# Side-chain preferences of a minibinder against a PRD domain-containing protein

The target, from a PRD domain-containing protein of Micromonosporaceae, has the sequence: MLKRSWYLPDTDWISQLPGAPKLDKDGQAVIARLAEMLSHRFPGDPALTVAATHVVLLAADYLGDTTSHHTRCHDLTEVARLICGLNLVQAHLTQTIQRIAMNTDARAYPGTVEVPAELLRAVTDSLSTAGVNSELLAAHLKEAHLLLRRREQ

The starting binder, a 66-residue helical miniprotein, has the sequence: SFEEDVRAFAKRLAKLHAENTDLLDELGIDEDQFVDIFTEGTMERKKGGFDNPKYQSFFHAVLFHL

Folding the sequences together gives this model.
């Protein structure tokens, strides 16, 4: 489990940079409801897993659109905030991929006993490689953020 | 090679942290140690060793430290 002193999971990462825009009340309420729904529910509910995946997909789709077609609406400080956020999102996805890789390797999921060993090994190898690449991707986003943060003094 | 690329990247990242954050101080390591742990840890994790306690806390700190 990550220690709070190594990162700021309970602190709005936007607030780490001066002049961050504030969400309106409706935006704050949506984030709060999501956090409550996901943080206190019993783990292992497949419907919540799918819902969480859909939320990530919706947010990622918006980020792709806003960075492709509305670049004049964002200055470099806002881009640095986004890269910081992308680093944190990627770090969490990295943990998820690596946990799935380990659980798959250990045959911990129901149904993996029926998977031929050669196929399970190939899937595990692919997931382990994805976990390392995802880790390096997160680290490169951190590098980019630190370079930009240094410039904003 | 992949390992050489990782080491070169780790050198850049270690320097940025040394100059701009207190991550190395919090970990109690210097830049050379950061580079060695990052590189060795990446190679171990490439083999699926994500729960090896030697590297697990290190990578969590590197990825999540603001």
């Amino acid at each position: 489990m990550l220690k709070r002193s190594w990162y700021l999971p309970d602190t709005d990462w936007i607030s780490q940079l001066p002049g961050a825009p504030k969400l309106d009340k409706d935006g704050q309420a949506v984030i709060a409801r999501l956090a409550e729904m996901l943080s206190h529910r019993f783990p292992g509910d497949p419907a919540l897993t799918v819902a969480a995946t859909h939320v990530v997909l919706l947010a990622a789709d918006y980020l792709g659109d806003t960075t492709s077609h509305h670049t004049r609406c964002h200055d470099l400080t806002e881009v640095a905030r986004l890269i910081c956020g992308l680093n944190l999102v990627q770090a969490h996805l990295t943990q998820t991929i690596q946990r799935i890789a380990m659980n798959t390797d250990a045959r911990a999921y129901p149904g993996t006993v029926e998977v031929p060993a050669e196929l399970l090994r190939a899937v595990t190898d692919s997931l382990s490689t994805a976990g390392v690449n995802s880790e390096l991707l997160a680290a490169h986003l951190k590098e980019a953020h630190l370079l930009l943060r240094r410039r904003e003094q | 090679s992949f390992e050489e690329d990782v080491r070169a990247f780790a050198k850049r990242l270690a320097k940025l942290h040394a100059e701009n954050t207190d991550l190395l101080d919090e970990l109690g390591i210097d830049e050379d140690q950061f580079v060695d742990i990052f590189t060795e840890g990446t190679m171990e994790r490439k083999k699926g060793g994500f729960d090896n306690p030697k590297y697990q806390s290190f990578f969590h700190a590197v990825l999540f430290h603001l």

The target site is largely helical. The binder's first helix lies along target residues Leu136 to Arg150, its loop around Phe50 covers a patch near target Met102 and Val132, and its fourth helix and tail reach target Trp6, Ala91 and Lys142. All structures and changes in binding described here are computational predictions, not laboratory measurements. Each variant mutates the current lead, initially the starting binder, and is compared with it.

## 1. His65Tyr and Leu66Ile

With His65Tyr and Leu66Ile, the binder likely ranks above the starting design. Tyr65 still rests on target Trp6 and keeps a backbone hydrogen bond to target Lys142, but loses the backbone pairing with Trp6. Residue 66 exchanges target Leu8, Gln16 and Arg149 for Leu88, a plausible hydrophobic partner for isoleucine. Neither mutation can be credited alone, and both are carried forward.

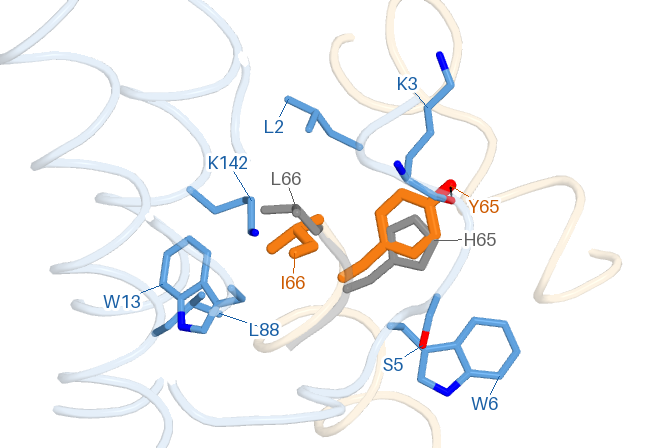
Leu66Ile and His65Tyr near target Trp6, Leu88 and Lys142, with old side chains in gray, new ones in orange and target residues in blue. Only one of the repeated predictions is pictured each time, with dashes for its possible hydrogen bonds; some don't hold up in repeat predictions, and the text doesn't count them.

## 2. Phe38Tyr, Phe50Leu and Ile66Gln

Judged against the current lead, the variant combining Phe38Tyr, Phe50Leu and Ile66Gln has a looser predicted hold on the target. Tyr38 keeps target Leu136 but loses Ala139, and Leu50 no longer reaches target Gly131 or Val132. Gln66 trades packing on target Leu88 for a hydrogen bond to Asn87, which may be too little to offset the lost nonpolar contact.

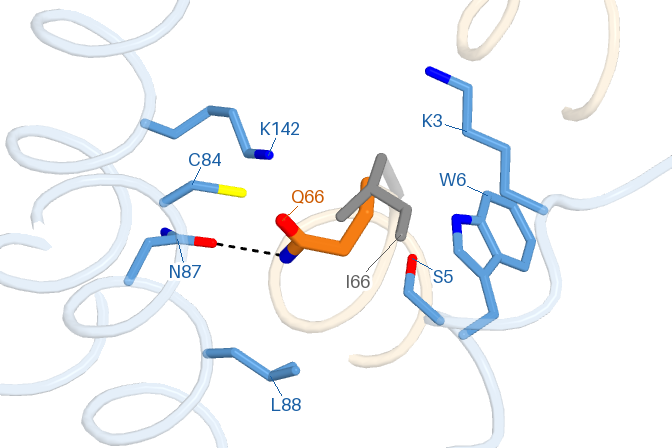
Ile66Gln near target Asn87 and Leu88.

## 3. Phe50Ser

The computed verdict on Phe50Ser is reduced binding. The phenyl ring spreads across target Gln98, Met102, Ser128, Gly131 and Val132, whereas serine only grazes Met102. A small polar side chain presumably leaves this broad patch uncovered.

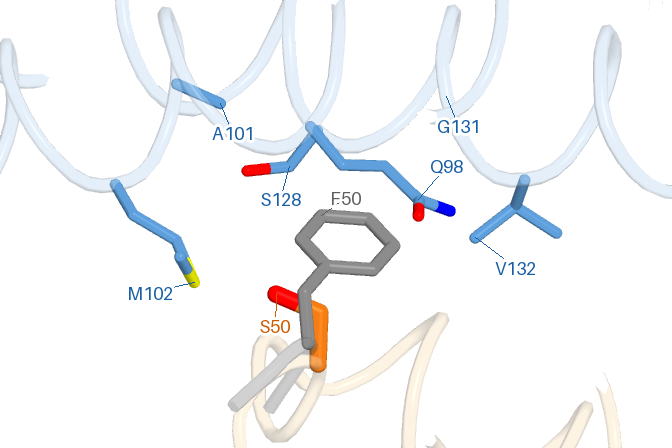
Phe50Ser beside target Gln98, Met102 and Val132.

## 4. Phe2Trp, Asp22Ala and Leu63Ala

Following Phe2Trp, Asp22Ala and Leu63Ala, the target is expected to be bound far worse than by the current lead. Trp2 retains the contact with target Leu136, and residue 22 has no persistent partner in either form. Leu63 fits among target Ala91, Glu135, Ala138 and Ala139, while alanine makes only glancing contacts. Emptying this hollow is the likeliest cause, although the mutation is not tested alone.

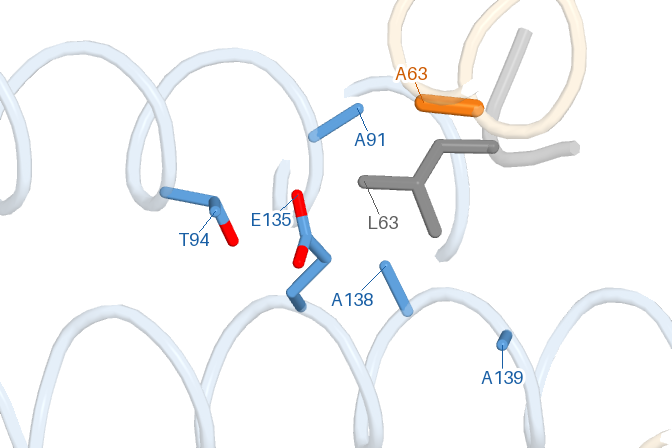
Leu63Ala among target Ala91, Glu135, Ala138 and Ala139.

## 5. Asn20Asp, Asp51Asn and His60Tyr

The variant with Asn20Asp, Asp51Asn and His60Tyr performs better in the model than the current lead. Asp20 turns a simple contact with target Arg150 into a salt bridge, while residue 51 stays against target Met102. The larger ring of Tyr60 keeps target Tyr7 and adds Leu2 and Gln95. Charge pairing and wider packing could both contribute, and all three mutations enter the lead.

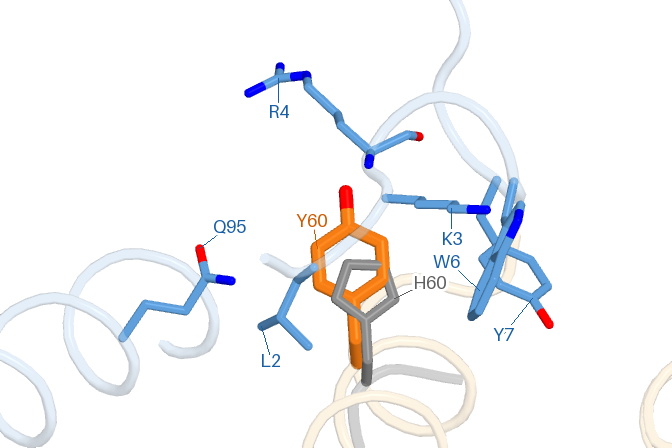
His60Tyr near target Leu2, Tyr7 and Gln95.

## 6. Phe50Met

The predicted outcome for Phe50Met, relative to the current lead, is a loss. Methionine keeps target Gln98 and Ser128 but gives up Met102, Gly131 and Val132. Hydrophobicity alone appears insufficient here, perhaps because a flexible chain cannot cover the surface as a flat ring does.

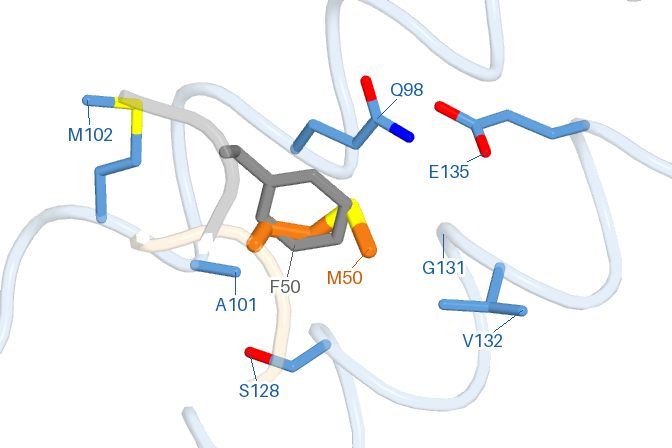
Phe50Met beside target Gln98, Met102, Ser128 and Val132.

## 7. Val6Pro, Glu26Gln and Tyr60Leu

With Val6Pro, Glu26Gln and Tyr60Leu, the binder likely ranks far below the current lead. Gln26 picks up target Trp6, but Leu60 loses target Tyr7. Residue 6 gives up a faint contact with target Leu136, and binder Phe2 also leaves that residue. Proline lacks the amide hydrogen that a helix needs, so distortion of the first helix may matter as much as the missing ring.

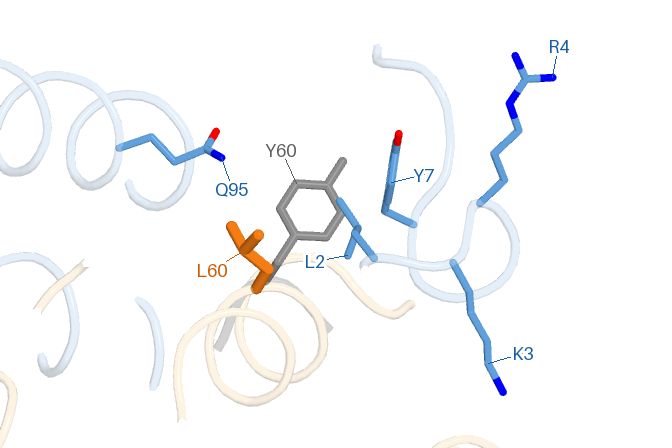
Tyr60Leu near target Leu2, Tyr7 and Gln95.

## 8. Gln56Met, Phe64Thr and Tyr65Asp

Compared with the current lead, the Gln56Met, Phe64Thr and Tyr65Asp variant has a looser modelled grip. Met56 gains target Trp6, and Asp65 preserves the backbone hydrogen bond to target Lys142. Residue 64, however, leaves target Ala91, His92 and Gln95 for Leu8 and Leu88, and binder Tyr60 loses target Leu2 and Gln95. This suggests that the fourth helix sits differently without Phe64.

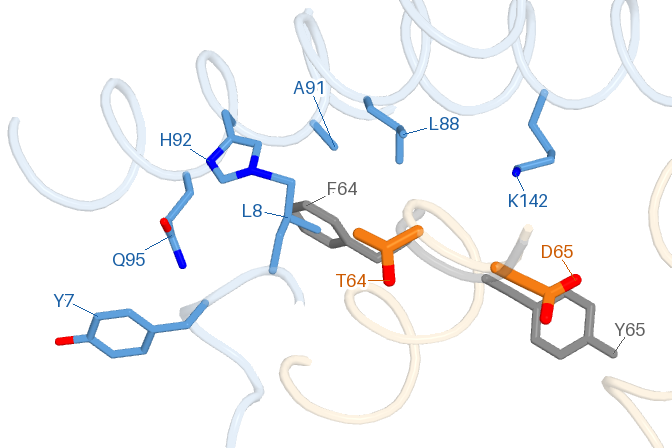
Phe64Thr and Tyr65Asp near target Ala91, His92, Gln95 and Lys142.

## 9. Phe2Met and Leu13Pro

For Phe2Met with Leu13Pro, the prediction is greatly reduced binding. In the lead, Phe2 lies on target Leu136 and Leu13 on target Glu143. The variant cannot be placed reliably, so its contacts are unknown. A proline within the first helix is the more obvious suspect on chemical grounds.

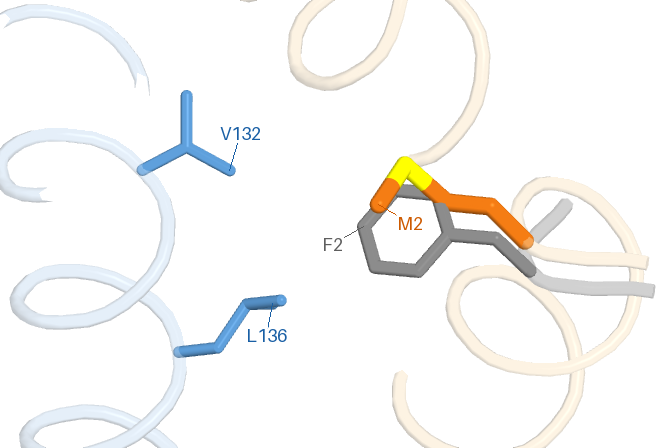
Phe2Met near target Val132 and Leu136, with the variant superimposed on the earlier design's pose.

## 10. Phe9Tyr, Lys46Val and Phe50Tyr

After Phe9Tyr, Lys46Val and Phe50Tyr, the target is expected to be held much less well. No dependable binding arrangement emerges. In the lead, Phe9 covers target Ala139, His140 and Glu143, Phe50 fills its patch, and Lys46 only brushes target Val132. Burying a hydroxyl at either aromatic position could be costly, but the cause is unresolved.

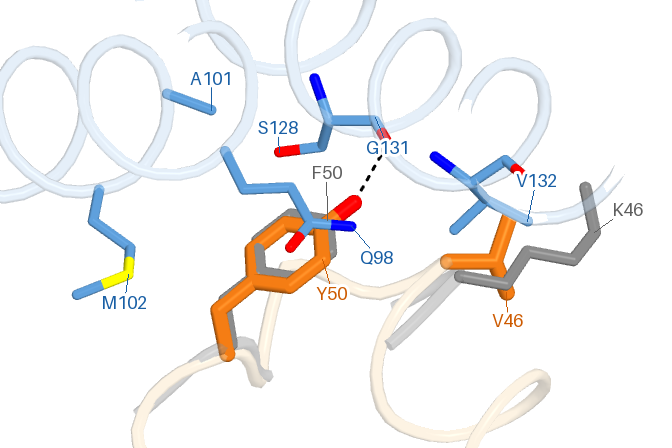
Phe50Tyr and Lys46Val near target Gln98, Met102 and Val132.

## 11. Val62Leu

The Val62Leu variant performs worse than the current lead in the prediction. Both side chains make only marginal contact with target Lys142, so direct contacts do not explain the result. Binder Tyr60 loses target Tyr7 and Gln95, and binder Leu63 exchanges target Ala139 for Glu135, hinting that extra bulk shifts the fourth helix.

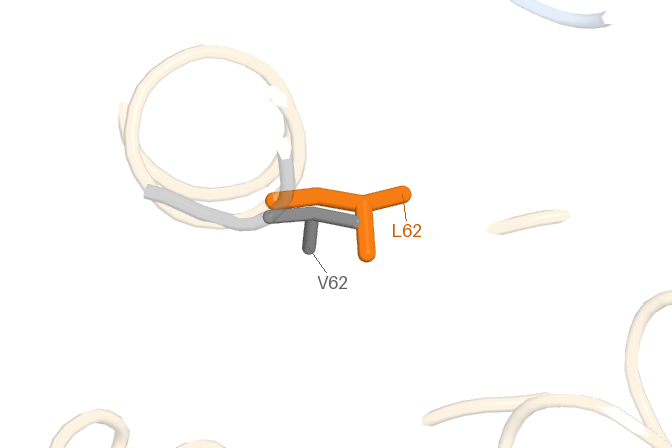
Val62Leu, with no target residue near enough to be drawn.

## 12. Thr42Val

The computed outcome for Thr42Val is a gain over the current lead. Both residues sit against target Leu136. Valine has nearly the shape of threonine but replaces its hydroxyl with a methyl group, which probably suits this hydrophobic neighbour better. The mutation is carried forward.

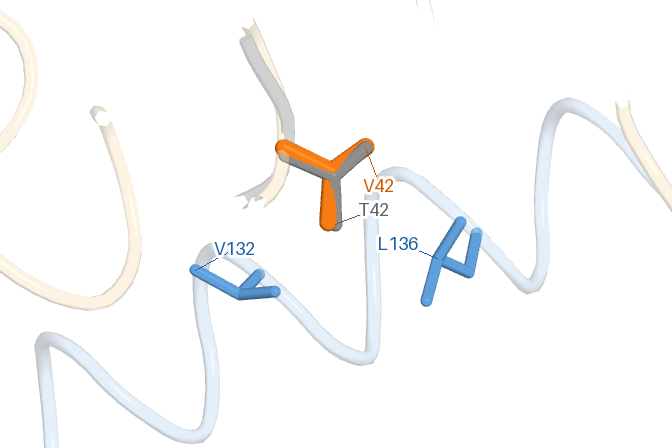
Thr42Val beside target Val132 and Leu136.

## 13. Phe9Gln, Glu26Val and Val62Trp

With Phe9Gln, Glu26Val and Val62Trp, the binder likely falls below the current lead. Gln9 hydrogen-bonds to target His140 but loses Glu143, and residue 26 moves from target Trp6 to Leu2 and Lys3. Trp62 gains target Ala138, Ala139 and Lys142, while binder Phe38 loses target Leu136 and Ala139. The new contacts may therefore come at the expense of established packing.

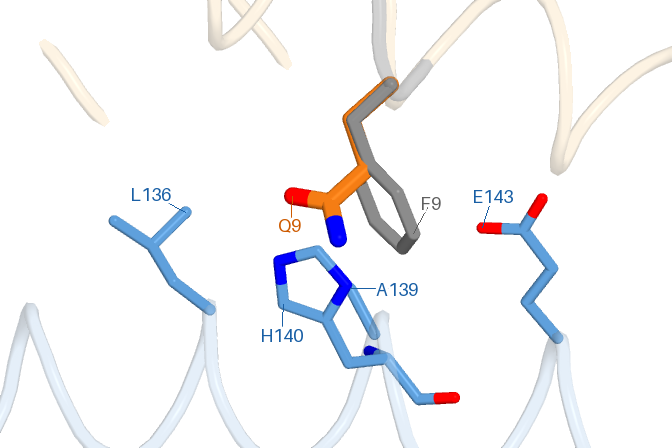
Phe9Gln near target Ala139, His140 and Glu143.

## 14. Leu16Phe and Phe64Asn

Against the current lead, the Leu16Phe and Phe64Asn variant has a far looser predicted hold. Phe16 keeps target Glu143, Leu146 and Leu147 and adds Arg150. Asn64 abandons target Ala91, His92 and Gln95 for Trp6. As with threonine earlier, a small polar residue fails to occupy the ring's site, making position 64 the more probable source of the loss.

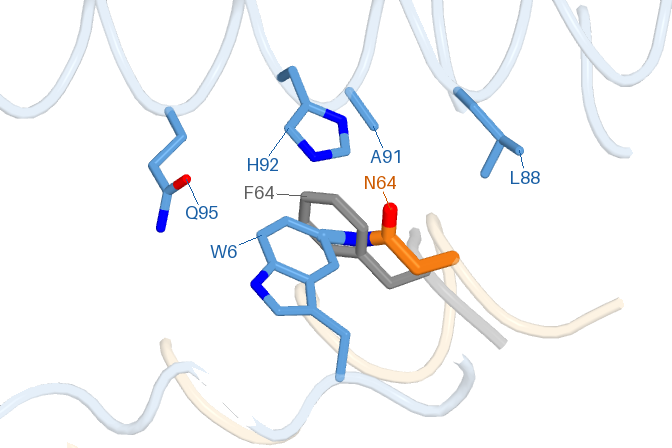
Phe64Asn near target Trp6, Ala91, His92 and Gln95.

## 15. Tyr60Phe

The modelled verdict on Tyr60Phe is essentially unchanged binding. Phenylalanine meets the same target residues, Leu2, Tyr7 and Gln95, which suggests that the ring does the work and the hydroxyl is dispensable. The lead keeps Tyr60.

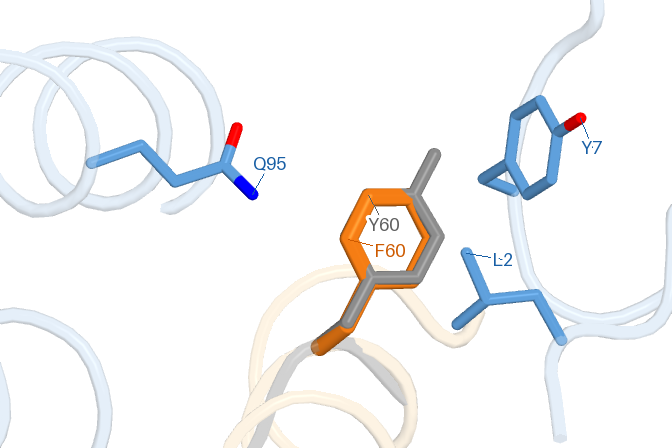
Tyr60Phe beside target Leu2, Tyr7 and Gln95.

## 16. Gln56Val and Tyr65Ala

Following Gln56Val and Tyr65Ala, the target is predicted to be bound less well than by the current lead. Residue 56 loses a slight contact with target Met102, while Ala65 keeps the backbone hydrogen bond to target Lys142 and touches Trp6. These small changes do not explain the loss, though valine's poor helix propensity might contribute.

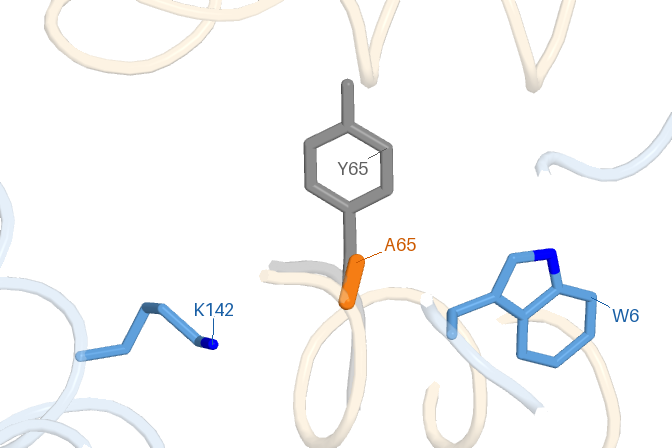
Tyr65Ala near target Trp6 and Lys142.

## 17. Arg12Glu and Glu26Asp

The variant with Arg12Glu and Glu26Asp performs far worse in the model than the current lead, and its position on the target is uncertain. In the lead, Arg12 forms a salt bridge with target Glu143, and Glu26 rests on target Trp6. Reversing the charge at position 12 would replace attraction with repulsion, a plausible cause, although shortening residue 26 may also count.

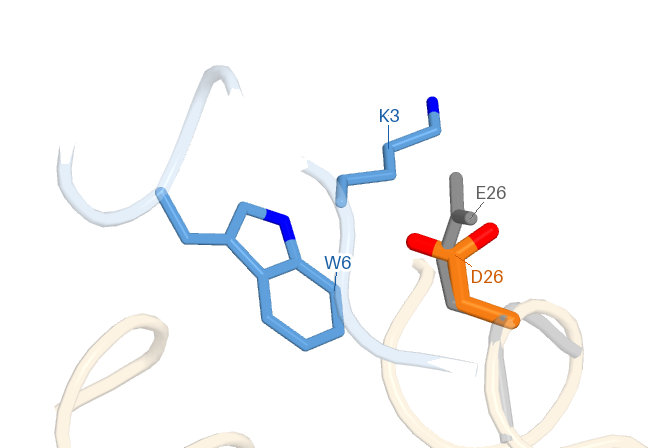
Glu26Asp near target Lys3 and Trp6, with the variant superimposed on the earlier design's pose.

## The final design and what the target favors

The best design is variant 12, which carries Asn20Asp, Thr42Val, Asp51Asn, His60Tyr, His65Tyr and Leu66Ile. It is predicted to bind far better than the starting design, with a confidently modelled interface.

Its sequence is: SFEEDVRAFAKRLAKLHAEDTDLLDELGIDEDQFVDIFTEGVMERKKGGFNNPKYQSFFYAVLFYI

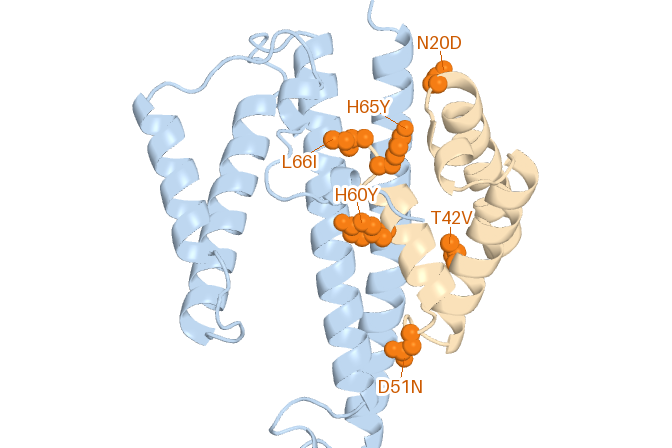
The whole final complex, with the target in pale blue, the binder in pale orange and side chains that differ from the start as orange spheres.

The predictions favor a well-filled nonpolar interface supported by complementary charges. The clearest preferences come from single mutations. Binder position 50 favors phenylalanine over serine or methionine on the patch around target Met102 and Val132. Position 42 favors valine over threonine beside target Leu136, position 62 favors valine over leucine, and position 60 accepts tyrosine or phenylalanine against target Leu2, Tyr7 and Gln95.

Combined mutations give less certain support to binder Leu63 among the target's alanines, Phe64 against target His92 and Gln95, and Phe9 and Phe38 near target Ala139, as well as to Tyr65 and Ile66 in the tail. The modelled salt bridges call for positive residues at binder positions 12 and 45, facing target Glu143 and Glu135, and acidic ones at 19 and 20, facing target Arg150.

The changes to avoid, on these predictions, are small or polar replacements for the main hydrophobic side chains, prolines in the first helix, extra bulk at position 62 and a negative charge opposite target Glu143.